# Side-chain swaps in a minibinder against acyl carrier protein

The target was an acyl carrier protein, or one domain of it. Its site was a helical surface where aromatic and aliphatic side chains lay among polar and charged ones.

Target sequence: MATGETGFDDVTFDLVSVQYHSLKAGHDYGQYVRDARNAGRDDIADFFQRVMDEDSARAKQCHEFLKELAGSADSGPAVS

Starting 74-residue minibinder: GPEEFIRKVMELVEGASEEAKEKAEIMRAKYEAAKNTPLGLEYLLAGVLDISEFLNPEERSRLRDIVLELVKEQ

A model of the two together, with the target as the first chain:
């Protein structure tokens, strides 16, 4: 993304990017938790679970910010 | 929902570059294959990012509006 013509559009796509990567990571880590538990390393499995929980919370926060942007687009945020 | 989002994106890219059209087709195909799984949203978001790289500023502004409409429904 090479343009900065509308900073508002850039923030929206930046949030989409963070949300996407957080969801993708959460998808991958489920197998890592299983692998660690199968190896008898509950400490490592618990670590992977915490990472998944953090990714989920981050994706949710991104979603909430995007909803705020969707609501404010009607009112013209900085102008008035 | 997701189906209306995809329809609007496909309409948007009809007037856009060939790369944007290709990315939109890939997004649609991936979403259709995964729509009954947790991956559905992930693929739509990936598509937004991929398509946006090939849009002019006006087209990106339209894509932004379409994305925000989808998120509002969620």
């Amino acid at each position: 993304m090479a343009t900065g013509e509308t900073g508002f559009d850039d923030v929206t796509f930046d949030l989409v990017s963070v949300q996407y990567h957080s969801l993708k990571a959460g998808h991958d880590y489920g197998q890592y938790v299983r692998d660690a538990r199968n190896a008898g390393r509950d400490d490592i499995a618990d670590f992977f679970q915490r990472v998944m929980d953090e990714d989920s919370a981050r994706a949710k926060q991104c979603h909430e910010f995007l909803k705020e942007l969707a609501g404010s687009a009607d009112s013209g945020p900085a102008v008035s | 929902g997701p189906e209306e989002f995809i329809r609007k994106v496909m309409e948007l890219v009809e007037g856009a570059s060939e790369e944007a059209k290709e990315k939109a087709e890939i997004m649609r195909a991936k979403y259709e294959a995964a729509k009954n799984t947790p991956l559905g949203l992930e693929y739509l978001l990936a598509g937004v990012l991929d398509i946006s790289e090939f849009l002019n500023p006006e087209e990106r502004s339209r894509l932004r509006d379409i994305v925000l409409e989808l998120v509002k429904e969620q």

Binder helix 3 lay along the target from Phe13 to His27, while helix 4 faced target residues 8–13 and 63–70. All structures and binding outcomes were computed from modelled interfaces rather than measured. Each design was built on the best so far, the incumbent, and its swaps were kept only if it ranked higher.

## Glu42→Phe + Glu53→Trp

The Glu42→Phe + Glu53→Trp design had lower predicted affinity than the start. On binder helix 3, Glu42 had rested against target Tyr20 and Lys24, while Glu53 had no stable partner. The new complex could not be modelled reliably, leaving the cause unclear.

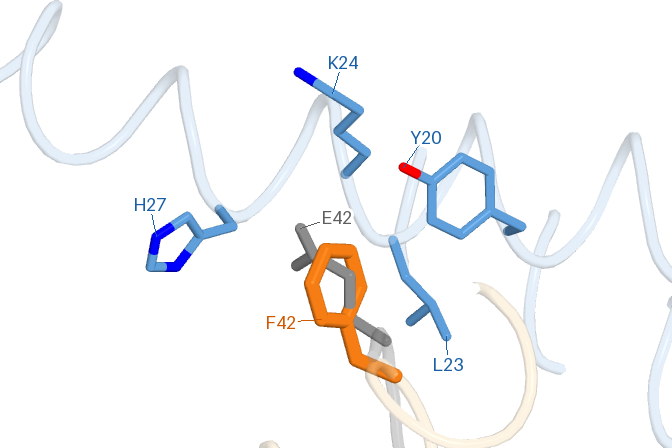
Glu42→Phe near target Tyr20 and Lys24, with the old side chain gray, the new orange and target residues blue. Each close-up shows one of several predicted models, with close polar atoms joined by dashes; only those that persist from model to model count as bonds in the text.

## Ala46→Glu

Carrying Ala46→Glu, the binder roughly matched the incumbent in predicted binding. This helix 3 position kept its contact with target Tyr20 and added a hydrogen bond to it. Binder Leu68 lost target Leu66, perhaps offsetting the gain.

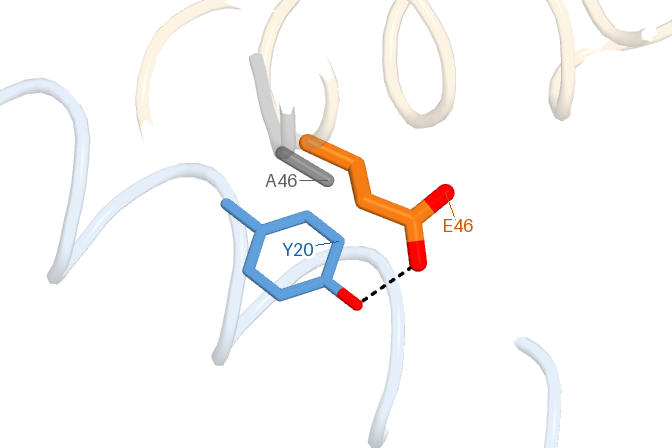
Ala46→Glu beside target Tyr20.

## Val71→Ile

Once Val71→Ile was introduced, the modelled interaction stayed about as strong. Both side chains reached from helix 4 to target His63, Leu66 and Lys67, so the extra carbon found no new partner.

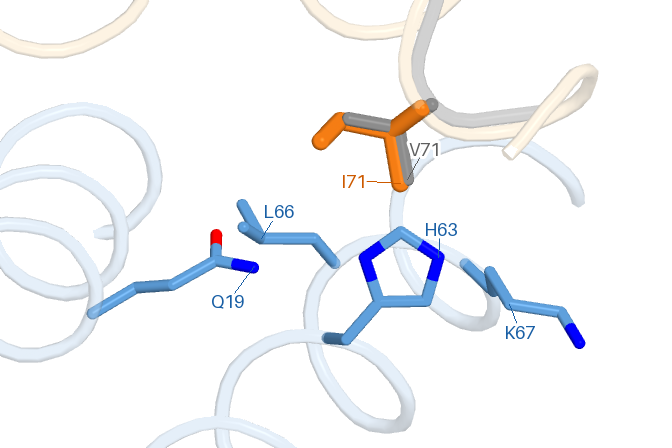
Val71→Ile near target His63, Leu66 and Lys67.

## Leu45→Ile

Bearing Leu45→Ile, the binder was predicted to bind less strongly. The helix 3 leucine had nestled among target Val16, Gln19 and Tyr20. Isoleucine branches closer to the backbone and may have fitted poorly, but no dependable model of the complex emerged.

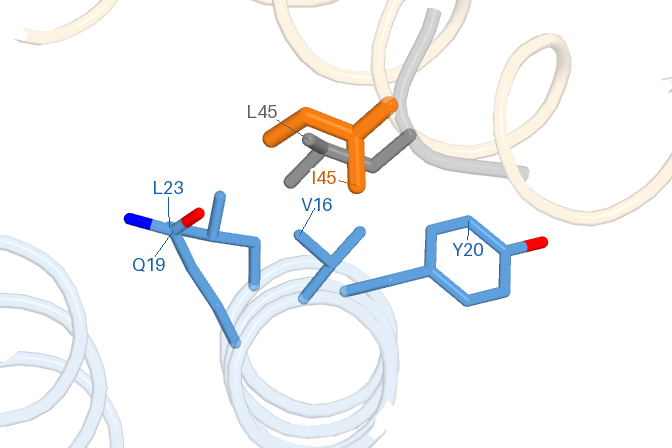
Leu45→Ile among target Val16, Gln19 and Tyr20.

## Ser52→Ala + Arg64→Met

Computed affinity with Ser52→Ala + Arg64→Met was about the same as the incumbent's. Binder position 52 still touched target Phe13. On helix 4, methionine gave up arginine's salt bridge to target Asp9 and traded target Phe8 for Phe13. Binder Ser61 gained a hydrogen bond to that aspartate, but binder Asp65 brought a like charge near it, so the effects may have cancelled.

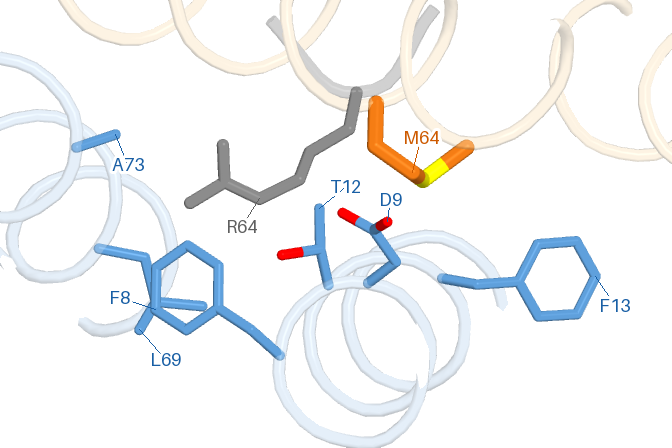
Arg64→Met near target Phe8, Asp9, Thr12 and Phe13.

## Leu63→Phe + Arg64→Met + Val71→Glu

The design with Leu63→Phe + Arg64→Met + Val71→Glu fell short of the incumbent in predicted binding. All three swaps lay on helix 4, where Leu63 had touched target Phe13. The binder's placement became uncertain, and no single swap could be blamed.

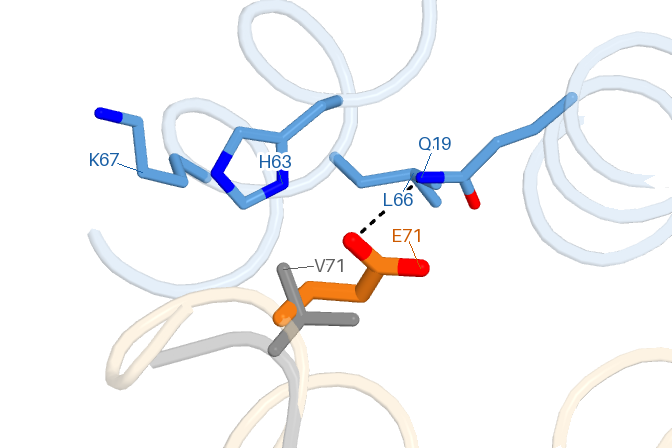
Val71→Glu near target Gln19, His63, Leu66 and Lys67.

## Val71→Glu

With Val71→Glu alone, the modelled interaction strengthened. Valine had only leaned on target His63, Leu66 and Lys67, whereas glutamate hydrogen-bonded to target Gln19 and His63 while still touching Leu66. Its longer, polar side chain apparently satisfied groups that valine and isoleucine could not. This design became the incumbent.

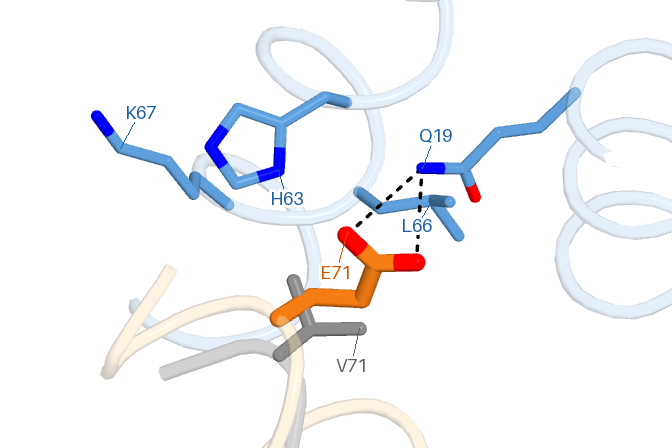
Val71→Glu beside target Gln19, His63 and Leu66.

## Glu42→His

Bearing Glu42→His, the binder was expected to hold the target less tightly. Both residues lay against target Tyr20 and Lys24, so the contacts did not explain the drop.

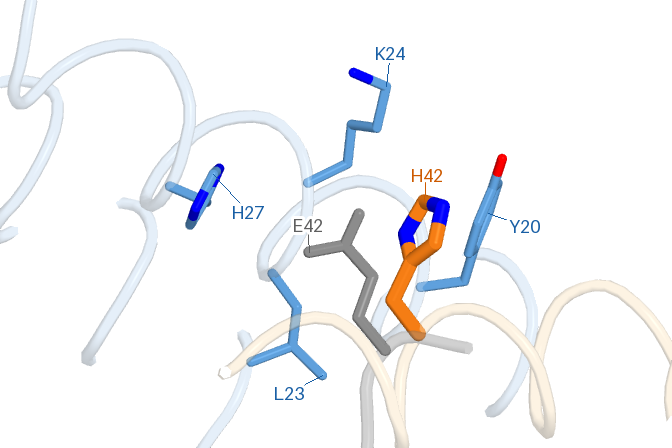
Glu42→His near target Tyr20, Lys24 and His27.

## Leu41→Phe + Ala46→Glu + Arg64→Met

Predicted affinity rose with Leu41→Phe + Ala46→Glu + Arg64→Met, and all three swaps were kept. On helix 3, Phe41 offered target Leu23 a broader hydrophobic face than leucine had, and Glu46 hydrogen-bonded to target Tyr20. Binder Met64 lay against target Asp9, Thr12 and Phe13 without the old salt bridge, while binder Ser61 bonded to the aspartate. The swaps at 46 and 64 had appeared in neutral designs, hinting at a role for Phe41, but no design isolated it.

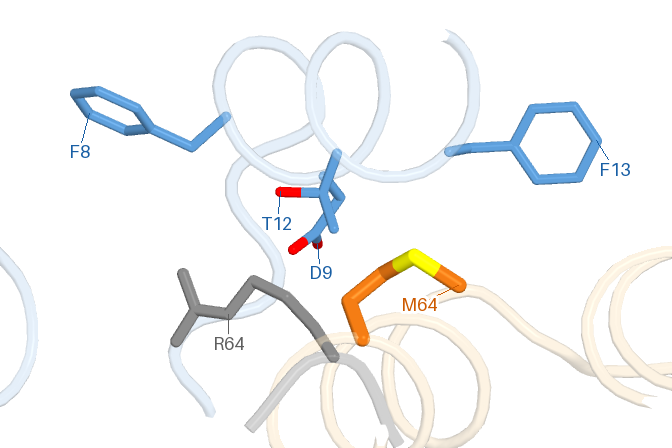
Arg64→Met beside target Asp9, Thr12 and Phe13.

## Glu42→Ile

The binder carrying Glu42→Ile outperformed the incumbent in predicted binding and replaced it. Glutamate had touched target Tyr20 and Lys24 and hydrogen-bonded to His27. Isoleucine lost that bond but contacted all three, plus target Leu23. A compact aliphatic group seemed to suit this patch better than a charge or a ring.

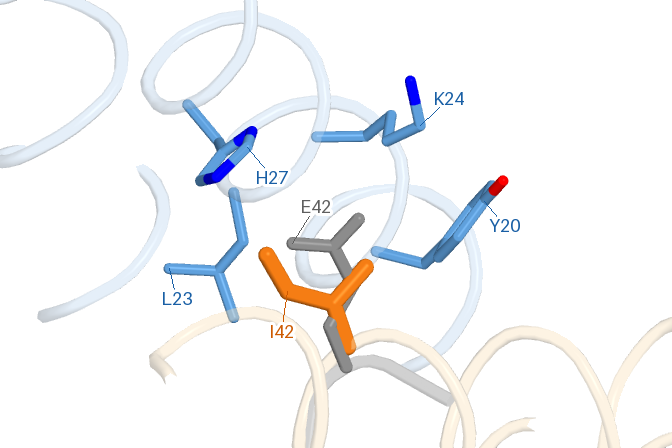
Glu42→Ile among target Tyr20, Leu23, Lys24 and His27.

## Glu71→Gln

After Glu71→Gln, the computed interaction was essentially unaltered. Glutamine preserved the hydrogen bonds to target Gln19 and His63 and the contact with Leu66, suggesting that reach and hydrogen bonding mattered more than charge.

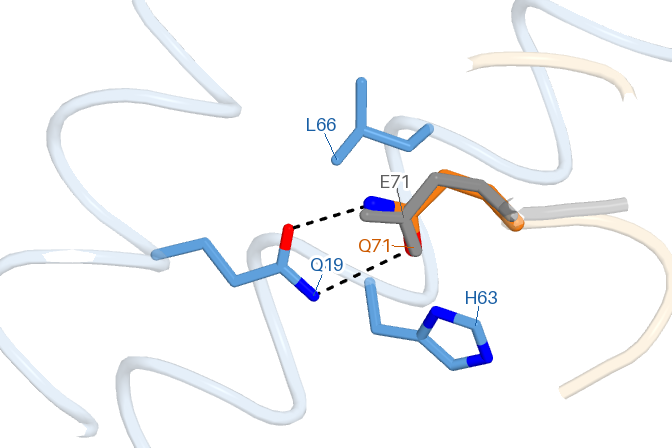
Glu71→Gln beside target Gln19, His63 and Leu66.

## Leu39→Arg + Glu71→Tyr

With Leu39→Arg + Glu71→Tyr, the binder was predicted to bind more weakly. Position 39 on helix 3 still touched target His27. Tyrosine kept the hydrogen bond to target Gln19 but merely rested on His63, and binder Leu49 and Val67 both lost target Val16. The ring may have been too bulky, though neither swap was tested alone.

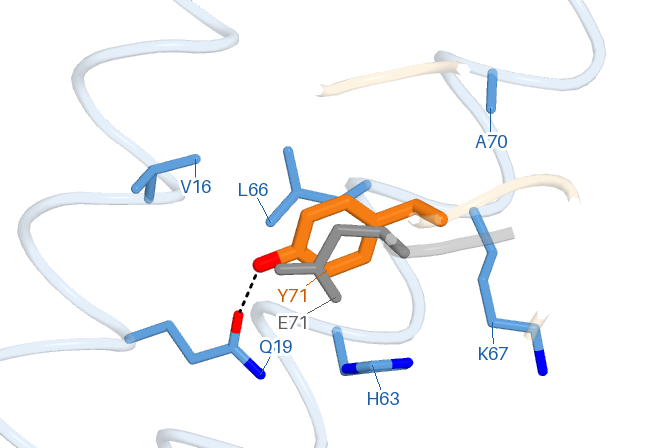
Glu71→Tyr near target Gln19, His63, Leu66 and Lys67.

## Val48→Glu + Ser61→His + Lys72→Glu

The Val48→Glu + Ser61→His + Lys72→Glu design had far lower computed affinity. On helix 3, Glu48 only grazed target Val16, which valine had covered, and binder Leu45 and Val67 lost it too. On helix 4, His61 kept the hydrogen bond to target Asp9, but Glu72 forfeited lysine's salt bridge to target Asp74. Charge on a hydrophobic patch and a broken ion pair were both plausible costs.

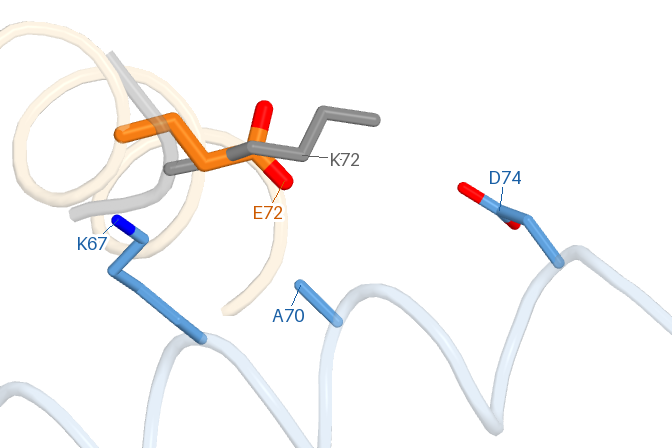
Lys72→Glu near target Lys67, Ala70 and Asp74.

## Pro2→Met + Asp65→Arg

Carrying Pro2→Met + Asp65→Arg, the binder surpassed the incumbent in predicted binding, and both swaps were kept. Neither position, on helices 1 and 4 respectively, touched the target consistently before or after, so contacts offered no explanation. Replacing an acid with a base near target Glu5 and Asp9 may have helped at a distance.

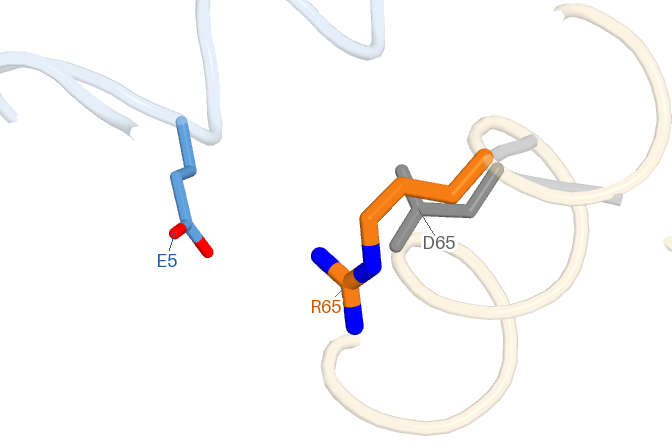
Asp65→Arg with target Glu5.

## Leu39→His + Ile42→Trp + Ser61→Arg

Once Leu39→His + Ile42→Trp + Ser61→Arg were introduced, the modelled interaction weakened sharply. Binder His39 still met target His27, and Arg61 replaced serine's hydrogen bond to target Asp9 with a salt bridge. Tryptophan lost isoleucine's contact with target Leu23. Other designs with rings at binder position 42 had also fared worse, though any of these swaps could have contributed.

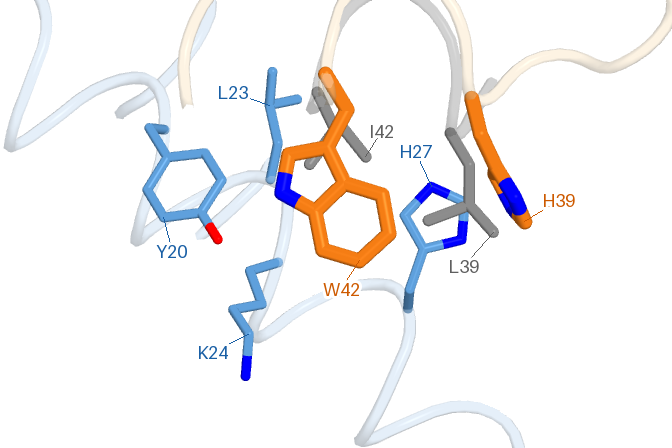
Ile42→Trp + Leu39→His near target Tyr20, Leu23, Lys24 and His27.

## Leu49→Met

Bearing Leu49→Met, the binder was expected to bind about as strongly as the incumbent. The helix 3 methionine retained target Phe13, Ser17 and Tyr20 but lost Val16, while binder Arg65 gained a salt bridge to target Glu5. A hydrophobic residue of similar size seemed acceptable here.

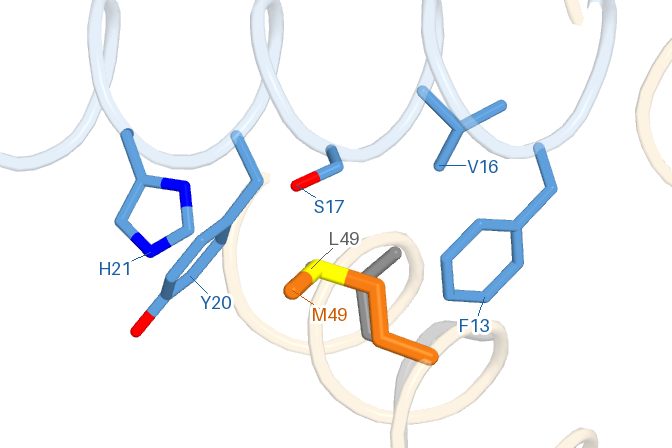
Leu49→Met among target Phe13, Val16, Ser17 and Tyr20.

## Leu45→Trp + Arg60→Lys + Ser61→Lys

Predicted affinity was far lower with Leu45→Trp + Arg60→Lys + Ser61→Lys. Tryptophan kept leucine's neighbours and hydrogen-bonded to target Gln19, but binder Glu71 lost its own bond to that residue, possibly through crowding. On helix 4, Lys60 lacked arginine's salt bridge to target Asp10, and Lys61 exchanged the hydrogen bond to target Asp9 for a salt bridge to target Glu5.

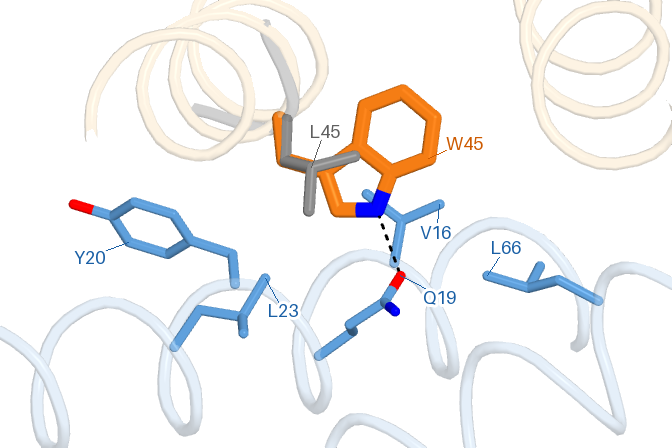
Leu45→Trp among target Val16, Gln19 and Tyr20.

## Phe41→Asn + Val67→Met

The design with Phe41→Asn + Val67→Met fell far behind the incumbent in predicted binding. Small, polar asparagine scarcely reached phenylalanine's partner, target Leu23, and the helix 4 methionine only brushed valine's, target Val16. Binder Leu45 and Val48 also lost Val16, suggesting that the hydrophobic centre had loosened.

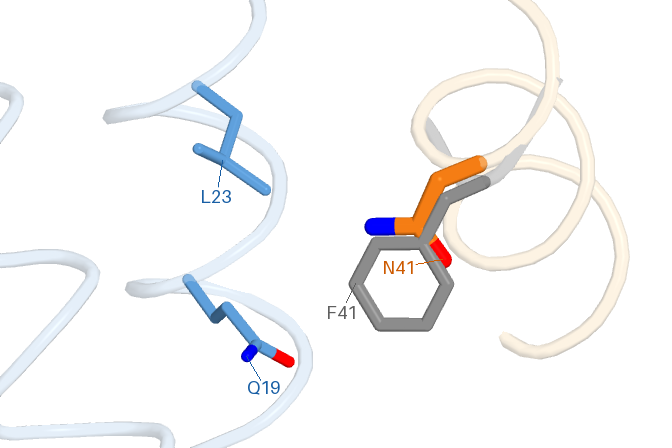
Phe41→Asn near target Gln19 and Leu23.

## Ile42→Glu + Glu71→Asp

After Ile42→Glu + Glu71→Asp, the computed interaction weakened greatly. Binder Glu42 regained its hydrogen bond to target His27 but lost Leu23, undoing an earlier gain. Aspartate, one carbon shorter than glutamate, still bonded to target His63 but no longer to Gln19. Both changes probably contributed.

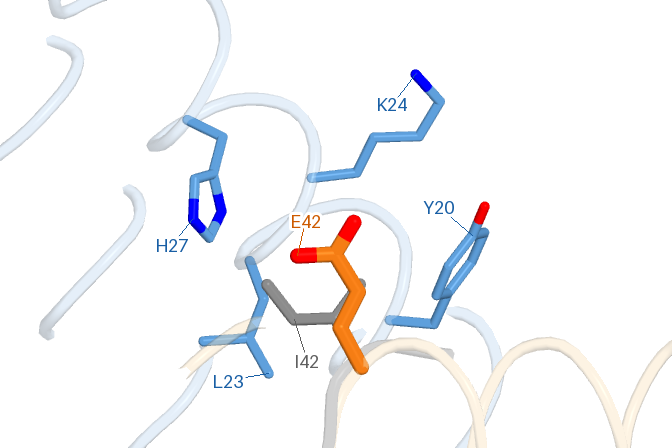
Ile42→Glu near target Tyr20, Leu23, Lys24 and His27.

## The resulting binder and the target's preferences

The best design carried Pro2→Met + Leu41→Phe + Glu42→Ile + Ala46→Glu + Arg64→Met + Asp65→Arg + Val71→Glu. It was predicted to bind far better than the start, and its interface was modelled with confidence.

Final sequence: GMEEFIRKVMELVEGASEEAKEKAEIMRAKYEAAKNTPLGFIYLLEGVLDISEFLNPEERSRLMRIVLELEKEQ

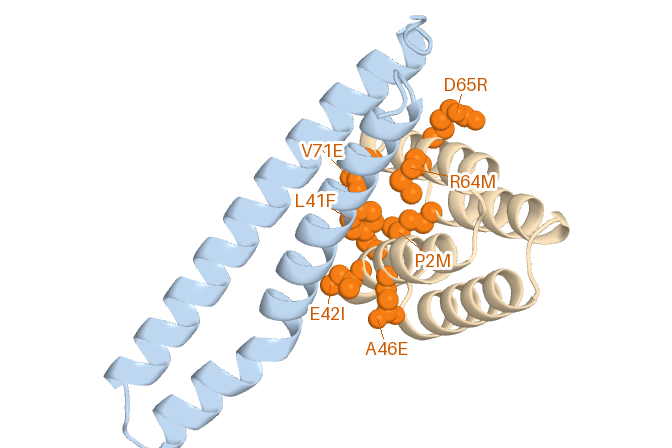
The final complex, with the target pale blue, the binder pale orange and side chains that differ from the start as orange spheres.

The predictions favored a hydrophobic centre, with binder Phe41, Ile42, Leu45, Val48, Leu49, Met64 and Val67 covering target Phe13, Val16, Tyr20 and Leu23, and binder Leu68 spanning target Thr12 and Leu69. Binder position 42 did best with a compact aliphatic residue, 45 preferred leucine even to isoleucine, and 49 accepted methionine.

Around that centre, they favored glutamate or glutamine at binder position 71, long enough to hydrogen-bond to both target Gln19 and His63. The best design also paired binder Glu46, Arg60, Ser61 and Lys72 with target Tyr20, Asp10, Asp9 and Asp74, respectively.

The choices to avoid, inferred mostly from combined swaps, were rings at binder position 42, extra bulk at 45 or 67, polar residues at 41 or 48, aspartate or tyrosine at 71, and an acid at 72.